Biochemist: The target is the transcription regulator PadR N-terminal domain-containing protein from a Candidatus Bathyarchaeota archaeon.

Target sequence: MGLDDIISKFIANALTRVLILQTLSSGELLGGYHILKRITKTLNIRIKLSTFYTILKDMEMKGYINSISSDGKNRVYNITQKGKNALNLSKKYLKTKINDIISKTE

Starting minibinder: MSERIEEIFDEMKDEAIELIRSSPDKEKATLVAYAASGGFYAEAPFFEDPDDAENYLEQVDELLEAVDEDLREKFSKIRSLMIEAIEVLEEEN

Here is the predicted structure of the unmutated complex.
Amino acid sequence: MGLDDIISKFIANALTRVLILQTLSSGELLGGYHILKRITKTLNIRIKLSTFYTILKDMEMKGYINSISSDGKNRVYNITQKGKNALNLSKKYLKTKINDIISKTE
Amino acid sequence: MSERIEEIFDEMKDEAIELIRSSPDKEKATLVAYAASGGFYAEAPFFEDPDDAENYLEQVDELLEAVDEDLREKFSKIRSLMIEAIEVLEEEN
Repeated sequence: MGLDDIISKFIANALTRVLILQTLSSGELLGGYHILKRITKTLNIRIKLSTFYTILKDMEMKGYINSISSDGKNRVYNITQKGKNALNLSKKYLKTKINDIISKTE
Repeated sequence: MSERIEEIFDEMKDEAIELIRSSPDKEKATLVAYAASGGFYAEAPFFEDPDDAENYLEQVDELLEAVDEDLREKFSKIRSLMIEAIEVLEEEN
């Protein structure tokens, strides 16, 4: 496996939680597969299906997202206040620290 | 997050800048620094138990096994700061 593939896999795994929460932060209620499709299409990132659902389950167990029945058949997810707080912190650190690295190394 | 975490994150940022500036392969150094440091910044709010952070560090070590020794040695300072941040996060939880 080449370095580019290793880095891409690393980034996909490390950003999945933030991207799930960002996708749900619009207020739209989405099923798990729709969340995955949005992440992979919008950002051109490939995430293993098994990895994605493992993370989604863990986030639900830890209270970052809730699942609810939309019509008695389908589960959709929404972001919780705990999720919103975590999303805001992640975005703050990414925005401030990564932008500073970029500006000071160009 | 505490003031101590913010200080460690700033130190990690400064070390990432130095790693990039001092590396002969700036493109590769930049990619590794963004991936590992950026990933840590993104994941840190989600570290609730020791397994979360341990899993992250294992992924960092896999990434570092794929780079040359020079870059790996330069990243060791950043990795040490990651460990320090994890210890502070565990004390605060």

Structural biologist: All structures and binding changes here are computational predictions, not observations.

Biochemist: What does G38A+Y41Q+E43L do in the binder's second helix?

Structural biologist: The predicted effect is strongly negative. Tyr41 lies against the target's Tyr93, Lys97 and Ile98, whereas glutamine keeps only Lys97. Leu43 still touches target Ala14 but gives up glutamate's salt bridge to Arg17, and Ala38 settles against target Ile98. Losing the ring may matter, but the edits can't be separated.

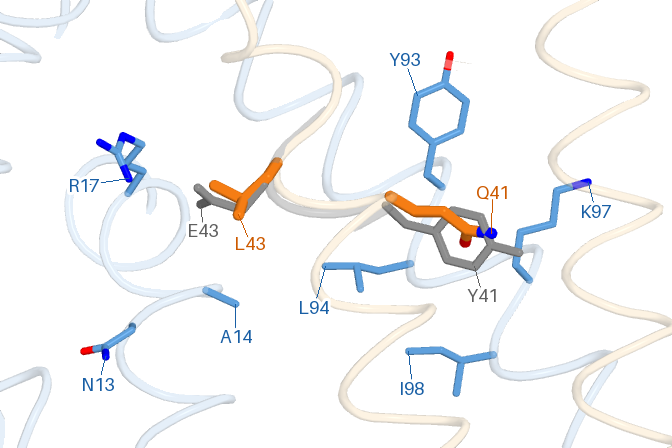
Y41Q and E43L near Ala14, Arg17, Tyr93 and Lys97, with old side chains gray, new ones orange and target residues blue. Here and below, any dashes link polar atoms that lie close in one sampled model; the discussion ignores those that don't recur across predictions.

Biochemist: And Y41F alone?

Structural biologist: Predicted binding is essentially unchanged. Phenylalanine keeps the target's Tyr93 and Lys97, though not Ile98, so the hydroxyl seems dispensable. The starting design remains the parent sequence.

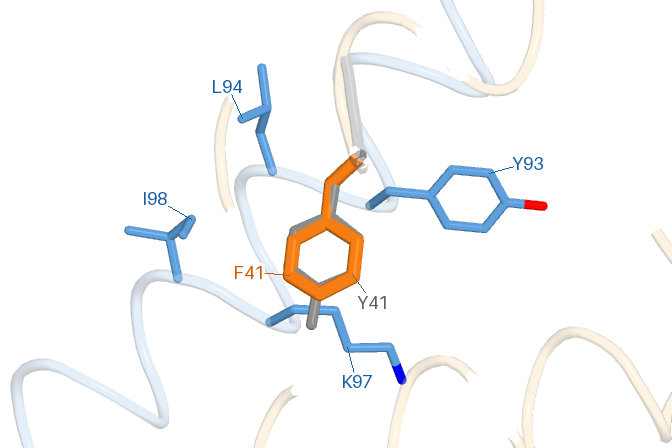
Y41F beside the target's Tyr93, Lys97 and Ile98.

Biochemist: What about M1F+I17A+A42I?

Structural biologist: This mutant is predicted to bind far worse. Phe1 keeps methionine's contacts, but shortening Ile17 in the first helix gives up target Ile101 and Thr105. Ile42 reaches target Leu15 and Val18 as well as Leu94, possibly crowding a spot where the backbone hydrogen-bonds to Ser90.

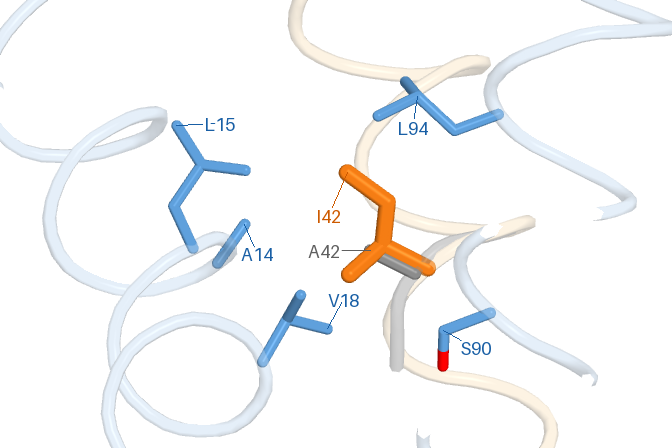
A42I among the target's Leu15, Val18, Ser90 and Leu94.

Biochemist: How does A36G+E43V+A66G fare?

Structural biologist: It is predicted to bind worse. Val43 keeps target Ala14 without the Arg17 salt bridge, while the glycines lose alanine's light touch on target Phe10 and its contact with Ile6, respectively. Glycine also tends to destabilize helices, which could contribute.

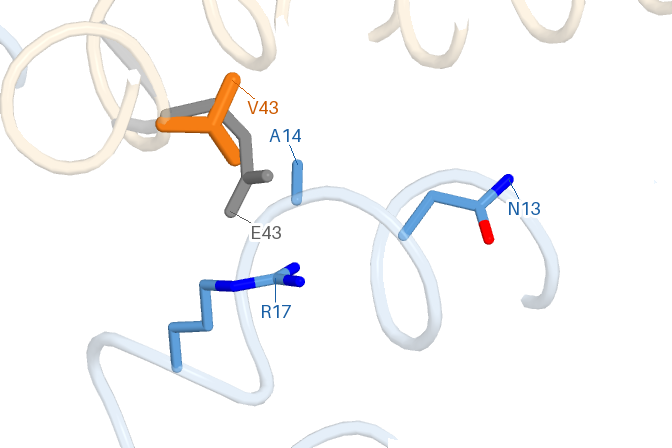
E43V near the target's Ala14 and Arg17.

Biochemist: And L63Y, in the third helix?

Structural biologist: The predicted effect is negative. Leucine touches the target's Ile7 and Phe10, tyrosine only Ile7, and the binder's Val67 loses target Leu3. A larger ring with a polar tip probably fits this greasy patch poorly.

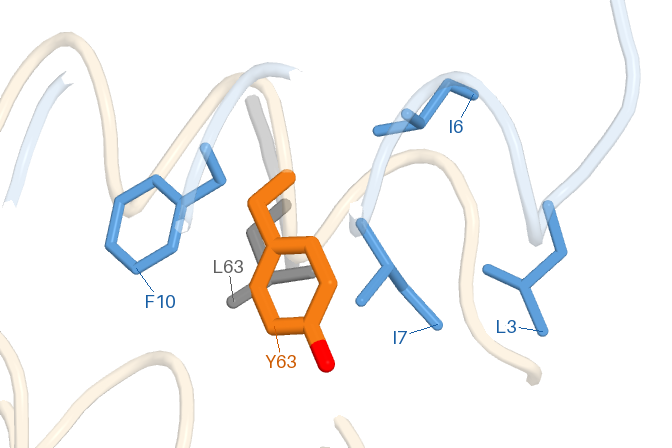
L63Y beside the target's Leu3, Ile6, Ile7 and Phe10.

Biochemist: What happens with M1S+E43L+Y56F?

Structural biologist: The predicted effect is positive, and this becomes the parent sequence. Ser1 gives up methionine's contacts with target Leu89 and Tyr93. Leu43 stays on target Ala14 without the salt bridge, and Phe56, in the third helix, stays against target Phe10. Less polar groups may suit those hydrophobic neighbors, though no single edit can take the credit. Leu43 also appears in the first mutant, so it is no guarantee by itself.

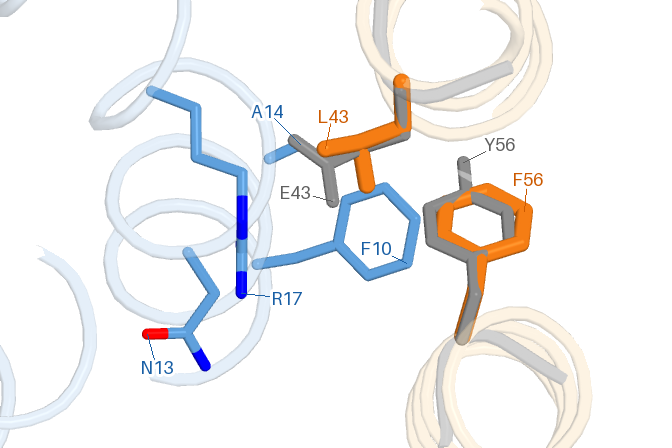
E43L and Y56F near the target's Phe10, Ala14 and Arg17.

Biochemist: From there, what does F56S do?

Structural biologist: It is predicted to bind much worse. Serine is too short to keep the contact with target Phe10, suggesting that covering this ring with a large side chain matters.

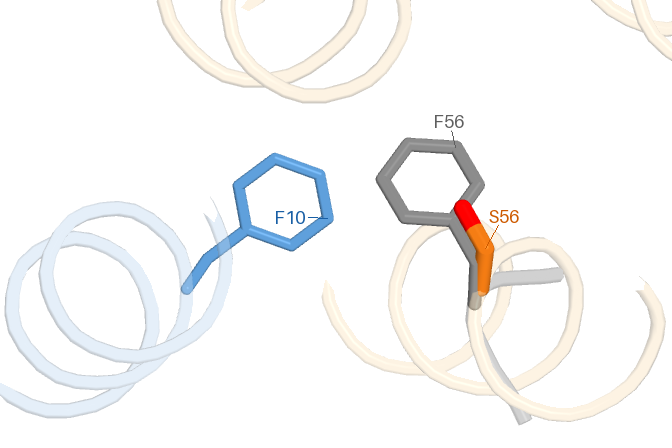
F56S opposite the target's Phe10.

Biochemist: And P45Y, in the second helix?

Structural biologist: The predicted effect is large and negative. Proline nestles among the target's Ala86, Leu89, Ser90 and Tyr93. Tyrosine loses Ala86 and Ser90, despite a backbone hydrogen bond to target Tyr64, and binder salt bridges to Lys62 and Lys97 break. The recess seems to need something compact.

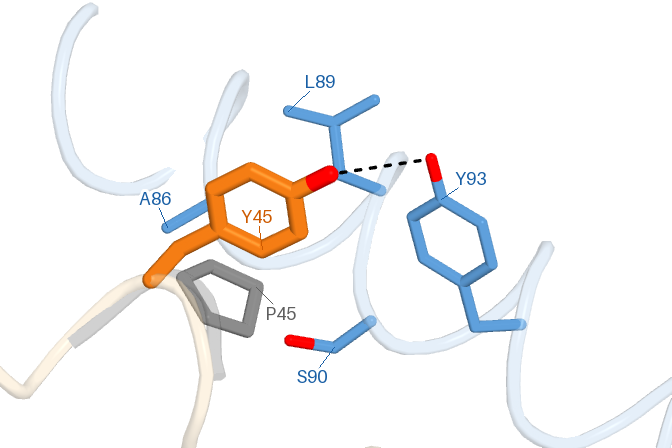
P45Y among the target's Ala86, Leu89, Ser90 and Tyr93.

Biochemist: How about K13H+I17Y+A42T?

Structural biologist: That mutant is predicted to bind worse. In the first helix, His13 trades lysine's salt bridge with target Asp100 for a hydrogen bond to Lys104, and Tyr17 loses target Ile101 and Thr105. Thr42 touches target Leu15 and Val18 instead of Leu94. Any of these could be responsible.

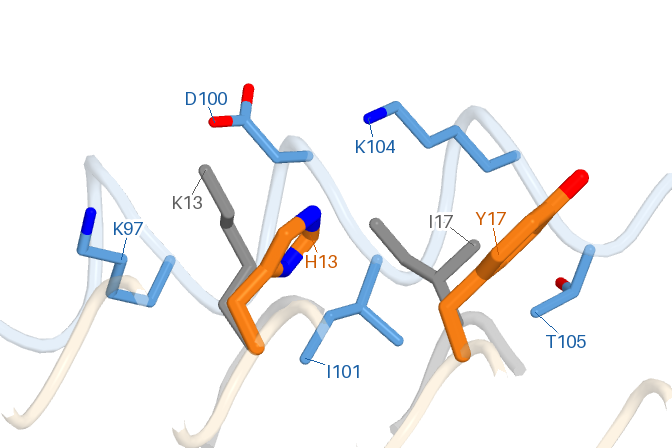
K13H and I17Y near the target's Asp100, Ile101, Lys104 and Thr105.

Biochemist: What comes of F9T+A42G+L43E?

Structural biologist: It is predicted to bind far worse, with no reliable bound arrangement from which to read new contacts. In the parent sequence, Phe9, Ala42 and Leu43 touch the target's Tyr93, Leu94 and Ala14, respectively, so stripping hydrophobic surface from all of them is a plausible cause.

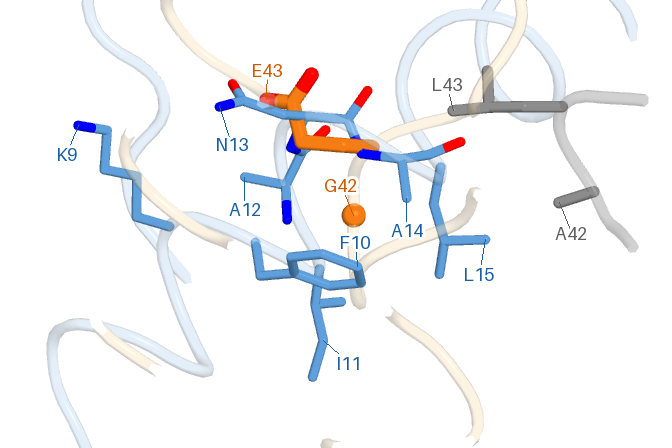
A42G and L43E laid onto the parent sequence's pose, near the target's Phe10, Ala14 and Leu15.

Biochemist: And Y34L, in the second helix?

Structural biologist: This one is predicted to bind better and becomes the parent sequence. Tyrosine touches the target's Ile101 and Ile102; leucine keeps both and adds Ile98. A branched aliphatic side chain probably meshes better with these isoleucines.

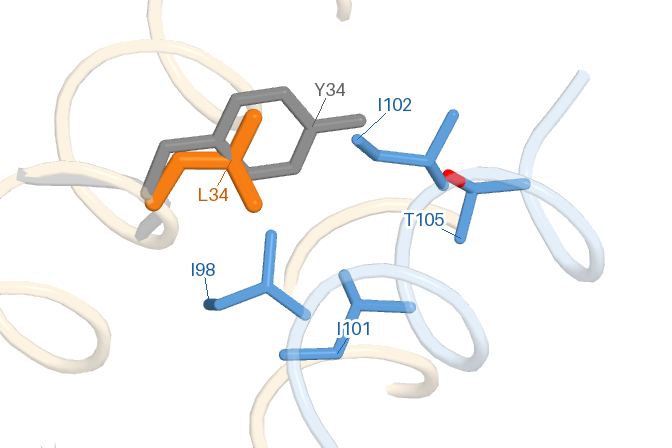
Y34L against the target's Ile98, Ile101 and Ile102.

Biochemist: What does K13V+A36K+E62Q do?

Structural biologist: The predicted effect is strongly negative, and the model finds no convincing way to dock it. Valine cannot form Lys13's salt bridge with target Asp100, and Lys36 brings bulk and charge near target Phe10. The binder's Glu62 only grazes target Met1 and Ile6 in the parent sequence. The cause remains uncertain.

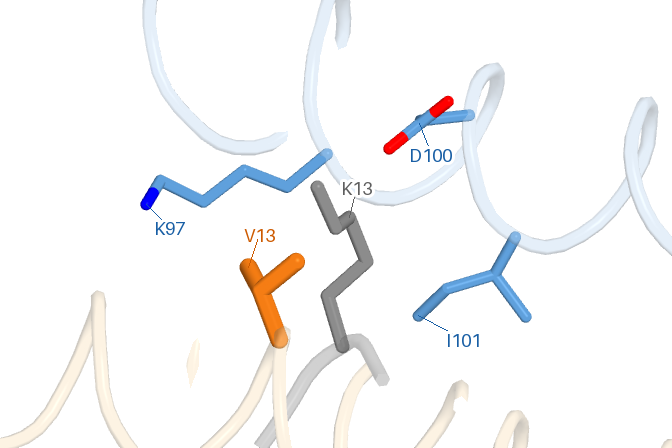
K13V near the target's Lys97, Asp100 and Ile101.

Biochemist: And R21L+G39E+Y41Q?

Structural biologist: Much worse binding is predicted. Leu21 touches target Thr105 but loses arginine's hydrogen bond to the Lys104 backbone. Glu39 pushes a charge against the target's nonpolar Phe10, Ala14 and Leu15, where glycine takes almost no room. Gln41 again loses target Tyr93 and Ile98. Both the charge and the missing ring are suspects.

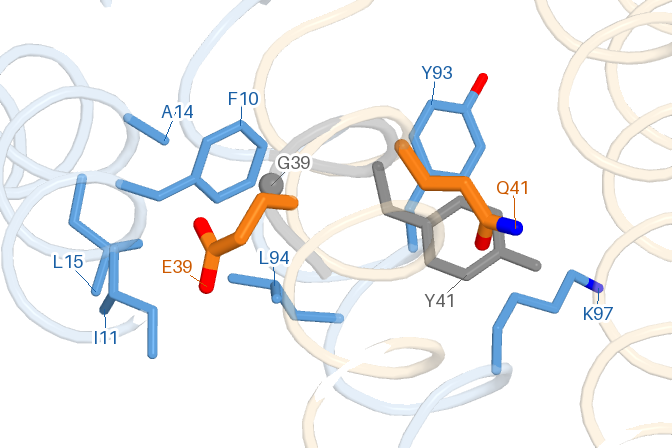
Y41Q and G39E near the target's Phe10, Ala14, Leu15, Tyr93 and Lys97.

Biochemist: What about F9L, in the first helix?

Structural biologist: The predicted effect is neutral. Leucine takes over the contact with target Tyr93, so an aromatic ring seems unnecessary here. The parent sequence keeps Phe9.

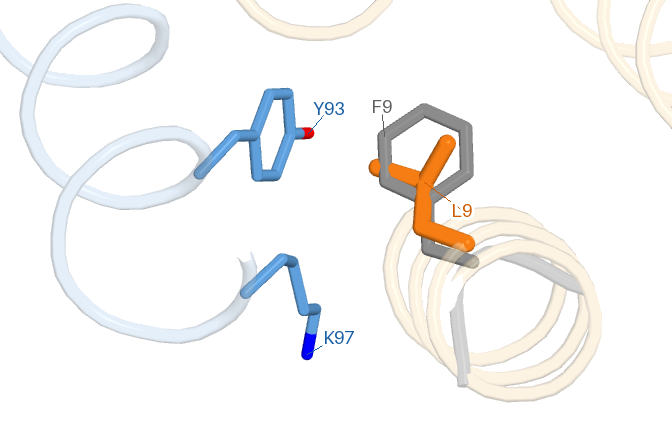
F9L beside the target's Tyr93 and Lys97.

Biochemist: How does A44N+F46M+D49M turn out?

Structural biologist: It is predicted to bind worse. At the end of the second helix, Met46 keeps phenylalanine's contacts with target Arg17, Leu21 and Tyr64 but loses Ala86. In the following loop, Met49 forfeits aspartate's salt bridge to target Lys62. Asn44, like alanine, only brushes target Tyr93.

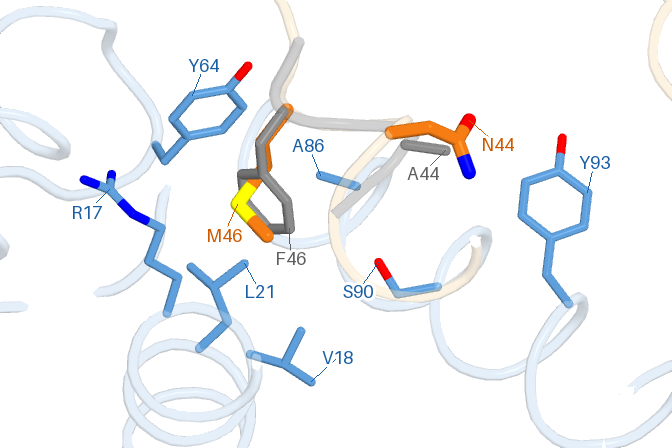
F46M and A44N near the target's Arg17, Leu21, Tyr64, Ala86 and Tyr93.

Biochemist: And I17F+L31I+F46M?

Structural biologist: The predicted effect is negative. Phe17 loses target Ile101, and the binder's Arg21 loses its hydrogen bond. Ile31 sits closer to target Ile7, while Met46 swaps target Ala86 for Val18. Every replacement of Ile17 gives up Ile101, but always alongside other edits, so its importance is an inference.

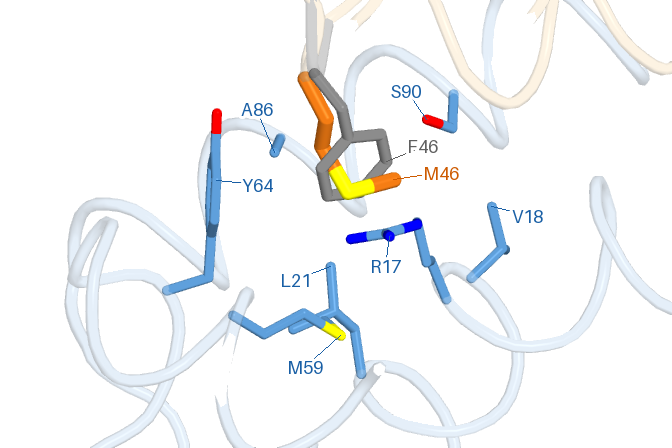
F46M among the target's Arg17, Val18, Leu21, Tyr64 and Ala86.

Biochemist: What does L31A do?

Structural biologist: It is predicted to bind about as well as the parent sequence, which stays. Both side chains merely graze target Ile7, so this second-helix position appears peripheral.

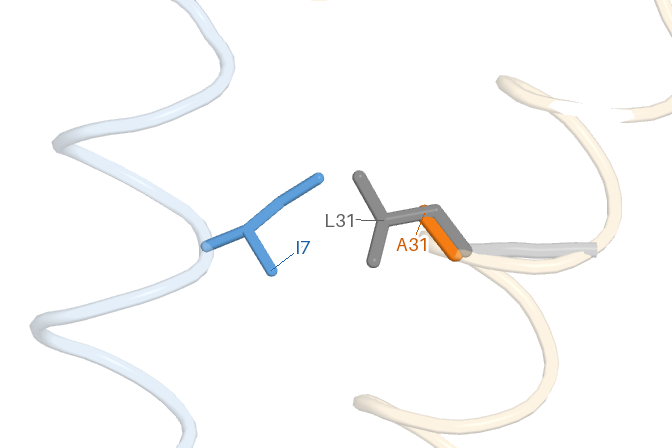
L31A near the target's Ile7.

Biochemist: Which design comes out best overall?

Structural biologist: The one carrying M1S+Y34L+E43L+Y56F. It is predicted to bind far better than the start, with a confidently modelled interface.

Its sequence: SSERIEEIFDEMKDEAIELIRSSPDKEKATLVALAASGGFYALAPFFEDPDDAENFLEQVDELLEAVDEDLREKFSKIRSLMIEAIEVLEEEN

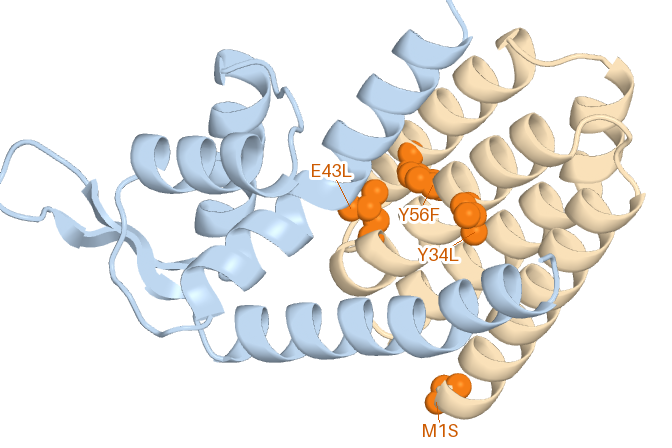
The final complex, with the target pale blue, the binder pale orange and side chains that differ from the start as orange spheres.

Biochemist: So what does this target want from a binder?

Structural biologist: The predictions favor well-fitted hydrophobic side chains with polar contacts around them. The clearest evidence, from single edits, supports binder Leu34 against the target's Ile98, Ile101 and Ile102, a large side chain such as Phe56 over target Phe10, compact Pro45 by target Ala86 and Ser90, and leucine over tyrosine at binder position 63. Binder position 41 accepts either tyrosine or phenylalanine, position 9 phenylalanine or leucine, and position 31 can shrink to alanine.

Combined edits more tentatively favor the binder's Ile17, small Ala42, Leu43 and Phe46, along with salt bridges from its Lys13 to target Asp100 and its Asp49 to target Lys62. The predictions argue against shrinking binder position 56 to serine or putting tyrosine at 45 or 63 and, less certainly, against glutamine at 41, new helical glycines and charges near target Phe10.